# Substitutions in a minibinder against AP endonuclease

The target was AP endonuclease: MSRFTFSQSAIPIDIEDQHFEIPFNQGLFEKKDKLLKEAQKTLEATNADSDEKETLDRAFKFFKKALDAFLGKGAHDKIFGSRKQDVIEETDVLYFVIGQINAYEQSRYQPQNAKAPMNRPAKKKKKK

Starting binder: LTPEQKSILMGTYALAATVLALLIAAFEVQLARHEGDGELADRERRAIKRFKELKDEALIQYAEVAQ

Backbone model:
């Protein structure tokens, strides 16, 4: 049964050949707050214990949790599949997702000032 | 912007900045252990530079929304 919902939207996100949607609602705002606190806790643990392997393990655990929280259970594994673990790739994907959430928020609340996603500002344009 | 809308936008910028701070800290630990491997250290330095630039932008946007 199809459902039409006014004023409530989902944020479409495509990563490789995978399509995801993030419901834009109070649940998303709660996930962001929880993940912020977990990121802060993970940063504190890294500052207190600088072991290289532990630092990487904390980062990978956080990335998987964050992607699954935003995109749904199993999303991290769908995106990365059998790819070798790479902290730069994990960062790029998570930052892209956060950037898409941000872009949607801007388009909804500041449509005249919508900016490029946080992943990159446009190169300086010539003034002419 | 309403206070609620500001909080929503600022929350996303804060999350981005904190995630990037985590990555900067992790990569600085790795860089310190890899100073003798020029290729690996160079990759880590470039990643750190990129993360710092992205974090600075997120903090600028956070501050702009907060006004």
């Amino acid at each position: 049964m199809s459902r039409f919902t006014f004023s409530q939207s989902a944020i479409p996100i495509d990563i490789e050949d995978q399509h995801f949607e993030i419901p834009f609602n109070q649940g998303l705002f709660e996930k962001k707050d929880k993940l912020l606190k977990e990121a802060q806790k993970t940063l504190e643990a890294t500052n207190a214990d600088s072991d290289e392997k532990e630092t990487l393990d904390r980062a990978f655990k956080f990335f998987k949790k964050a992607l699954d929280a935003f995109l749904g259970k199993g999303a991290h594994d769908k995106i990365f599949g059998s790819r070798k673990q790479d902290v730069i790739e994990e960062t790029d994907v998570l930052y892209f997702v956060i950037g898409q959430i941000n872009a949607y928020e801007q388009s909804r609340y500041q449509p005249q000032n919508a900016k490029a996603p946080m992943n990159r500002p446009a190169k300086k344009k010539k003034k002419k | 912007l309403t206070p609620e809308q500001k909080s929503i936008l600022m929350g996303t910028y804060a999350l981005a900045a904190t995630v990037l701070a985590l990555l900067i800290a992790a990569f600085e630990v790795q860089l310190a252990r890899h100073e003798g491997d020029g290729e690996l250290a160079d990759r880590e330095r470039r990643a750190i530079k990129r993360f710092k630039e992205l974090k600075d932008e997120a903090l600028i946007q956070y501050a702009e929304v907060a006004q």

All structures and binding effects described here were computed rather than measured.

## L15P and E64R

Binder L15, in helix 1, sat against target L35, L36, F70 and I98, while E64, in helix 2, formed a salt bridge with target K115. As far as predicted binding went, L15P with E64R was severely detrimental.

The binder shifted, P15 touched only target K32, and R64 found no steady partner. Proline probably disturbed the helix, although the lost salt bridge may also have mattered. The starting design remained the current lead.

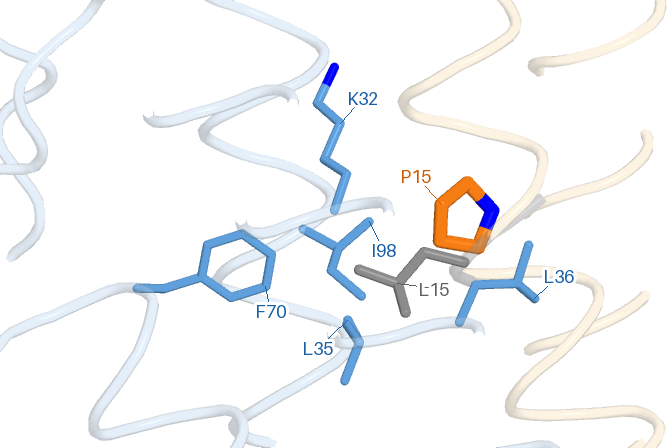
L15P is shown with target K32, L35, L36, F70 and I98, with the old side chain gray, the new one orange and target residues blue. Here and below, any dashes link polar atoms that lie close in one sampled model; the discussion ignores those that don't recur across predictions.

## V19L and A26V

In binder helix 1, V19 contacted target F62 and L94, and A26 grazed target T55. This mutant was best thought of as a large upgrade to predicted binding, and it became the current lead.

L19 met target F63 and L94, and V26 settled against target T55. Slightly larger aliphatic side chains plausibly filled spare room, but neither substitution could be credited separately.

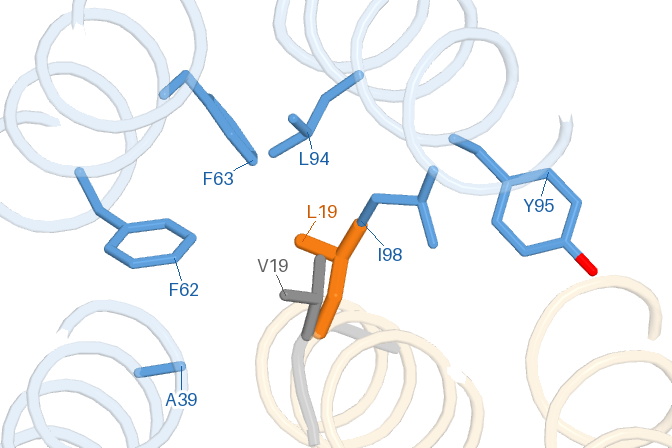
V19L is shown among target F62, F63, L94, Y95 and I98.

## L1M and R33K

Binder L1, at the N-terminus, touched target Y109, and R33, late in helix 1, brushed target D51 and E52. With these substitutions, the modelled complex stayed about as strong as before, so neither was kept.

M1 reached target Y109 and Q110, while K33 skimmed target S50 and E52. Both preserved their position's chemistry, which probably explained the tolerance.

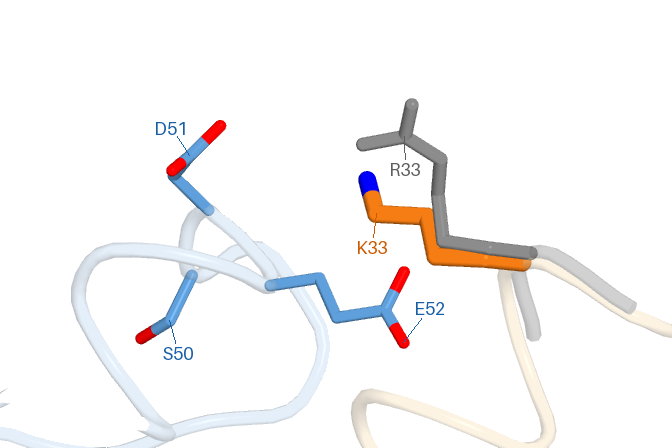
R33K is shown beside target S50, D51 and E52.

## L1Y and A25I

This mutant changed binder L1, beside target Y109, and helix 1 residue A25, which rested on target T46. Its predicted affinity was classed as compromised.

Y1 kept the target Y109 contact and hydrogen-bonded to target Q110, while I25 spread across target L43, T46 and N47. These added contacts did not explain the decline.

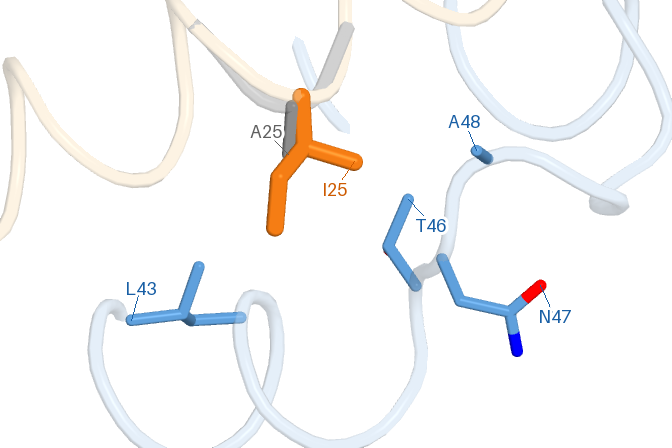
A25I is shown with target L43, T46, N47 and A48.

## T18S and L23Q

In helix 1, binder T18 lay against target L36, A39 and Q40, and L23 against target F63 and T91. For predicted binding, the pair was neutral, and the current lead stood.

S18 retained only a light touch, whereas Q23 kept leucine's partners, added target V87 and hydrogen-bonded to target T91. Gains may have offset losses, or both positions may simply have been tolerant.

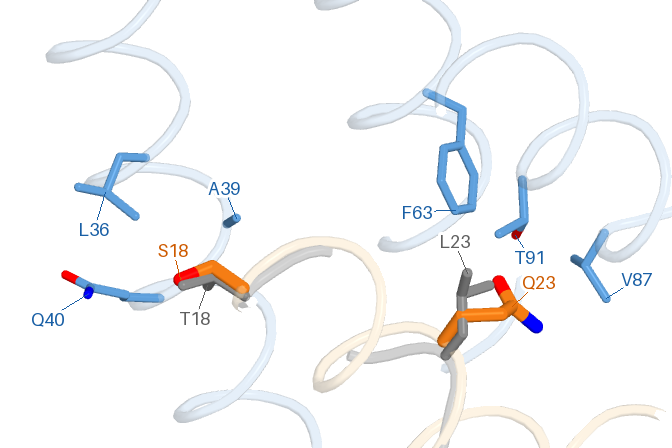
L23Q and T18S are shown with target L36, A39, Q40, F63, V87 and T91.

## I8F and A21H

Binder I8, early in helix 1, contacted target F29, E105 and Y109, with a backbone hydrogen bond to target K32. Binder A21 just reached target L43. The substitutions amounted to a downgrade in expected binding.

F8 picked up target F24 and I101, while H21 had no lasting contact. The binder moved, breaking hydrogen bonds from T12 to target E105 and from Y13 to target N102 and Q106. Accommodating the new rings may have displaced this polar network.

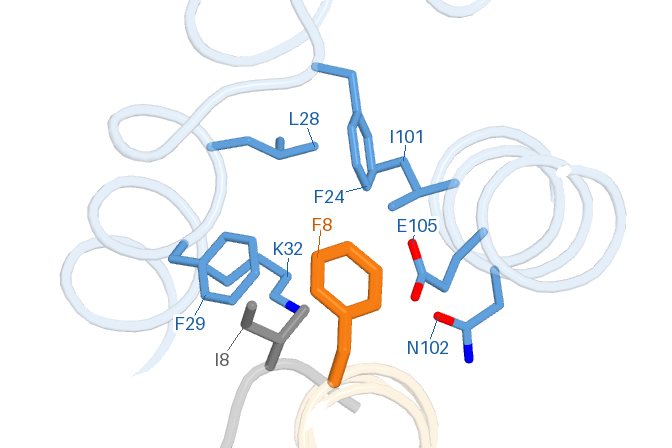
I8F is shown among target F24, F29, K32, I101 and E105.

## L19Y and L22F

Midway along helix 1, binder L19 touched target F63 and L94, and L22 touched target T42 and L43. Owing to this pair, the modelled complex weakened greatly.

Y19 added target F62 and F22 added target A59, but binder F27 lost target I88, and binder V29 lost target E52 and T55. The rigid rings probably crowded the interface and unseated the helix farther along.

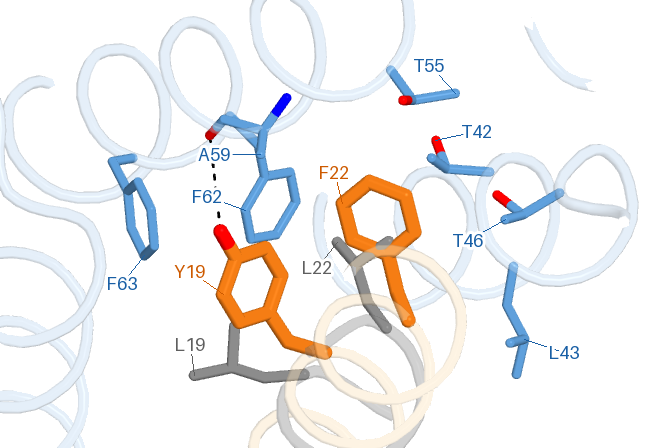
L19Y and L22F are shown with target T42, L43, A59, F62 and F63.

## L19K and L22M

The same binder leucines were changed, L19 facing target F63 and L94, and L22 facing target T42 and L43. Predicted affinity was severely compromised.

No reliable bound arrangement emerged, so new contacts could not be assigned. Burying lysine's charge among hydrophobic residues was a likely cause, though methionine's share was unknown.

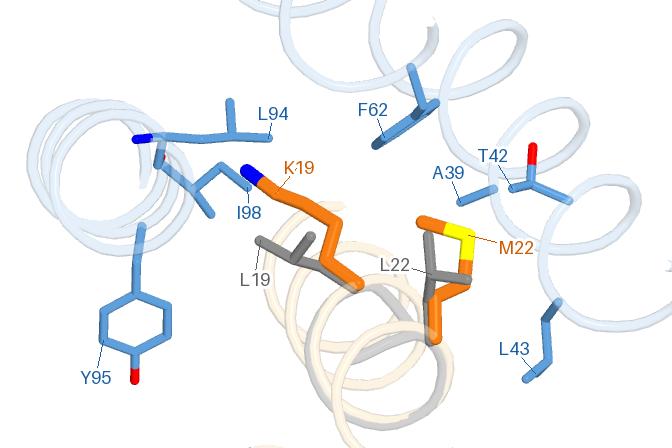
L22M and L19K are laid onto the earlier design's pose, near target T42, L43, F62 and L94.

## L19K and L20F

Binder L19 contacted target F63 and L94, and its neighbour L20 leaned on target Y95. In terms of computed binding, this combination was highly detrimental.

Again the binder could not be placed with confidence. The shared lysine strengthened the suspicion that position 19 tolerated charge poorly, without isolating its effect.

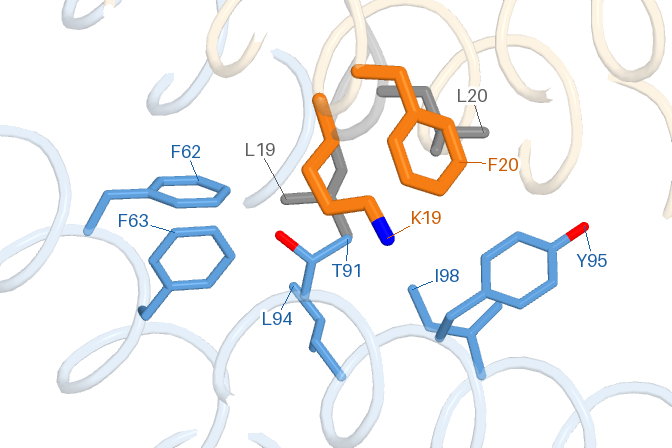
L19K and L20F are shown with target F62, F63, L94 and Y95.

## L15N and R50Y

Binder L15 occupied the patch formed by target L35, L36, F70 and I98, while R50, in helix 2, made a salt bridge with target D92. The mutant represented a major downgrade to predicted binding.

Its position on the target was uncertain. Asparagine's polar amide probably suited the hydrophobic patch badly, and tyrosine lacked the charge for a salt bridge, so either could have been responsible.

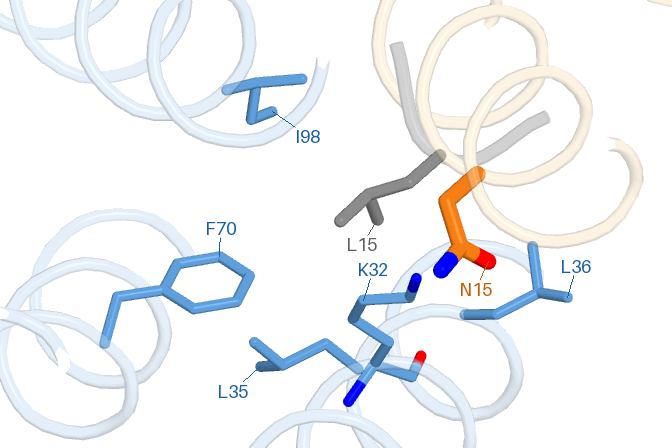
L15N is shown with target K32, L35, L36, F70 and I98.

## F27V and I60R

Binder F27, in helix 1, pressed against target V87 and I88, whereas I60, in helix 2, had no regular target partner. With these substitutions the modelled complex strengthened, and the mutant became the current lead.

V27 only grazed the same residues, and R60 stayed unengaged. Elsewhere, binder L19, L22 and L23 gained target Y95, F62 and V87, respectively. Removing the ring may have let the helix seat better, although I60R could also have contributed.

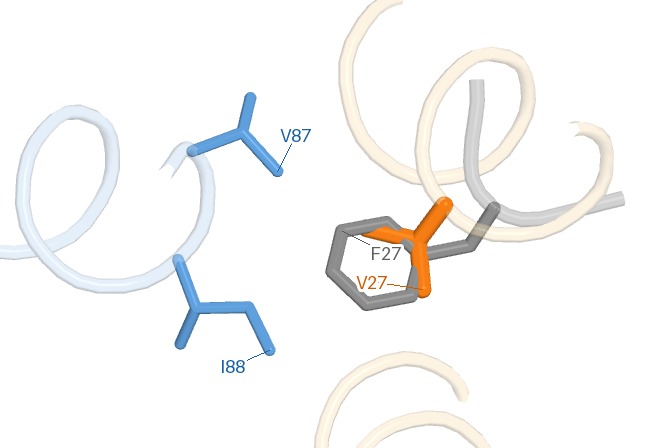
F27V is shown beside target V87 and I88.

## I8D and V26T

Binder I8 touched target F29, E105 and Y109, and V26 now met target T55, A59 and V87. Predicted affinity was essentially unaltered, and the pair was not carried forward.

D8 gave up target F29 and E105 but hydrogen-bonded to target Y109, perhaps compensating. T26 kept target T55 and V87, plausibly because threonine resembles valine in shape.

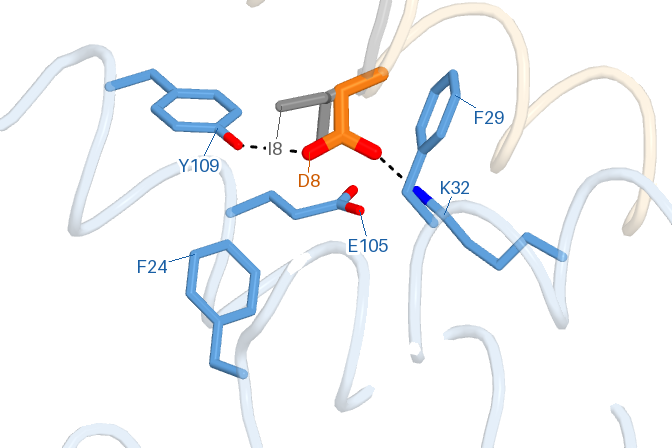
I8D is shown with target F29, K32, E105 and Y109.

## T12V and R50F

Binder T12, in helix 1, hydrogen-bonded to target K32 and E105 and touched target N102, while binder R50 paired with target D92. As far as expected binding went, replacing both was detrimental.

V12 contacted target I98 and N102 without hydrogen bonds, and F50 made no stable contact. Leaving charged target groups without their partners was the likely cost.

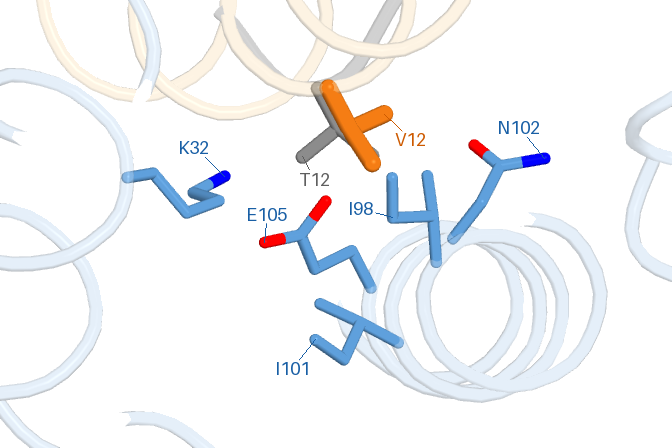
T12V is shown among target K32, I98, N102 and E105.

## A16K and A47Q

Binder A16, in helix 1, lightly touched target Y95 and I98, and A47, in helix 2, sat on target I88. Enlarging both was a downgrade to predicted binding.

K16 hydrogen-bonded to target N102, but binder Y13 lost its own bond to that residue, and Q47 lost target I88. The new bond apparently just replaced an existing one, while packing suffered elsewhere.

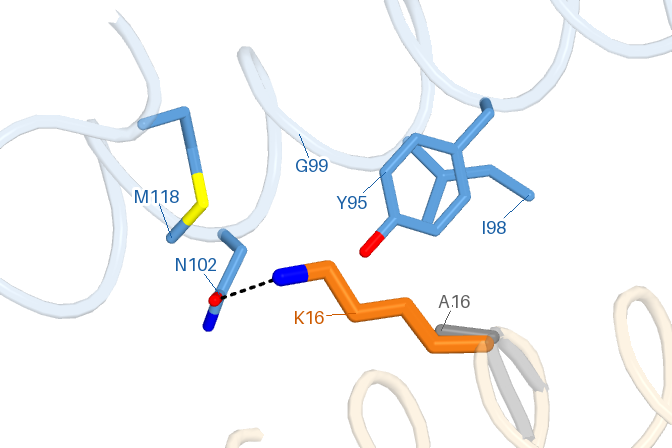
A16K is shown with target Y95, I98, G99 and N102.

## V26M and A47L

Binder V26 nestled among target T55, A59 and V87, while A47 adjoined target I88. Owing to these substitutions, the complex was predicted to weaken sharply.

M26 extended to target F63, but L47 lost steady contact, and binder L22 and L23 lost target F62 and F63, respectively. The longer side chains may have propped the surfaces apart.

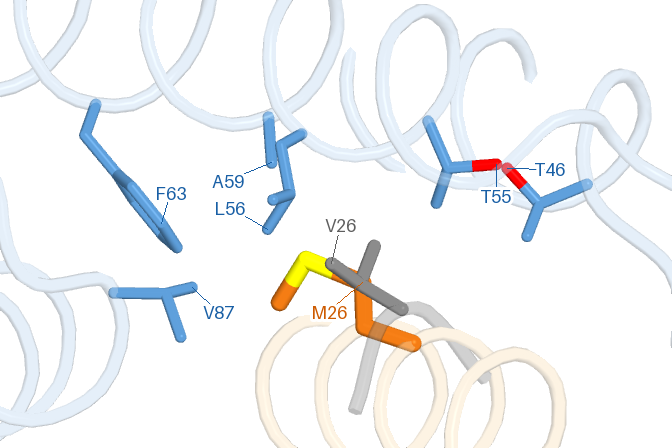
V26M is shown among target T55, A59, F63 and V87.

## L23G and E44Y

Binder L23 contacted target F63, V87 and T91, while E44, in helix 2, had no consistent partner. Predicted affinity was classed as improved, making this mutant the current lead.

G23 scarcely reached target V87 and T91, and Y44 lay against target I88. Binder A16 gained target Y95, L19 gained target I98, and H34 hydrogen-bonded to target E52. Glycine usually destabilizes helices, so closer seating, the tyrosine contact or both may have outweighed that cost.

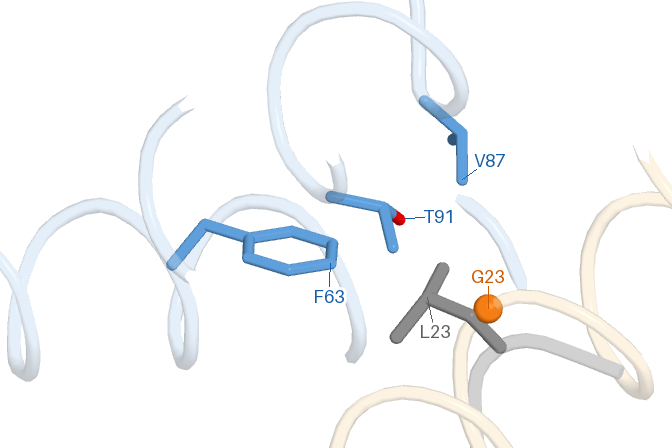
L23G is shown with target F63, V87 and T91.

## The final design and the target's preferences

The best design overall carried V19L, L23G, A26V, F27V, E44Y and I60R. It had a confidently modelled interface and was predicted to bind far better than the start.

Final binder: LTPEQKSILMGTYALAATLLALGIAVVEVQLARHEGDGELADRYRRAIKRFKELKDEALRQYAEVAQ

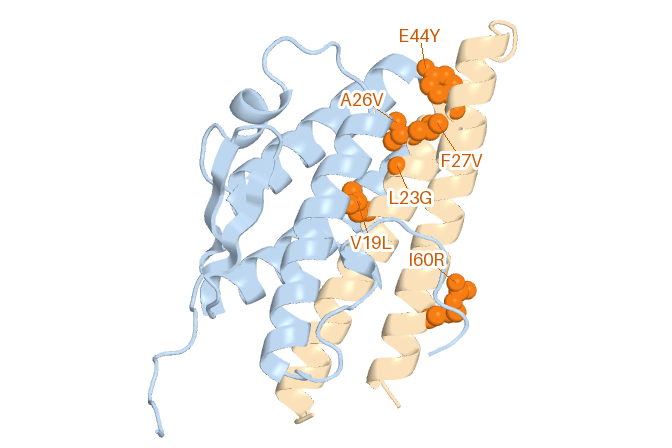
The final complex is shown with the target pale blue, the binder pale orange and side chains differing from the start as orange spheres.

Because substitutions came in pairs, preferences at single positions remained inferences. The predictions favored an aliphatic core on binder helix 1: L15 against target L35, L36, F70 and I98, L19 against target F63 and L94, and L22 against target T42, L43 and F62. Around it, they favored polar partners, with binder T12 bonding to target K32 and E105, Y13 to target N102 and Q106, and R50 to target D92.

Near target V87 and I88, the predictions favored compact binder residues: G23, valine or threonine at 26, V27 and A47, with Y44 alongside. Binder positions 1, 8, 18 and 33 tolerated some change.

The predictions disfavored proline or a polar amide at binder position 15, charge at 19, rings at 19 and 22, and long side chains at 16, 26 and 47. They also disfavored removing the polar groups at 12 and 50, or gaining a local contact at the expense of the fit along the rest of the helix.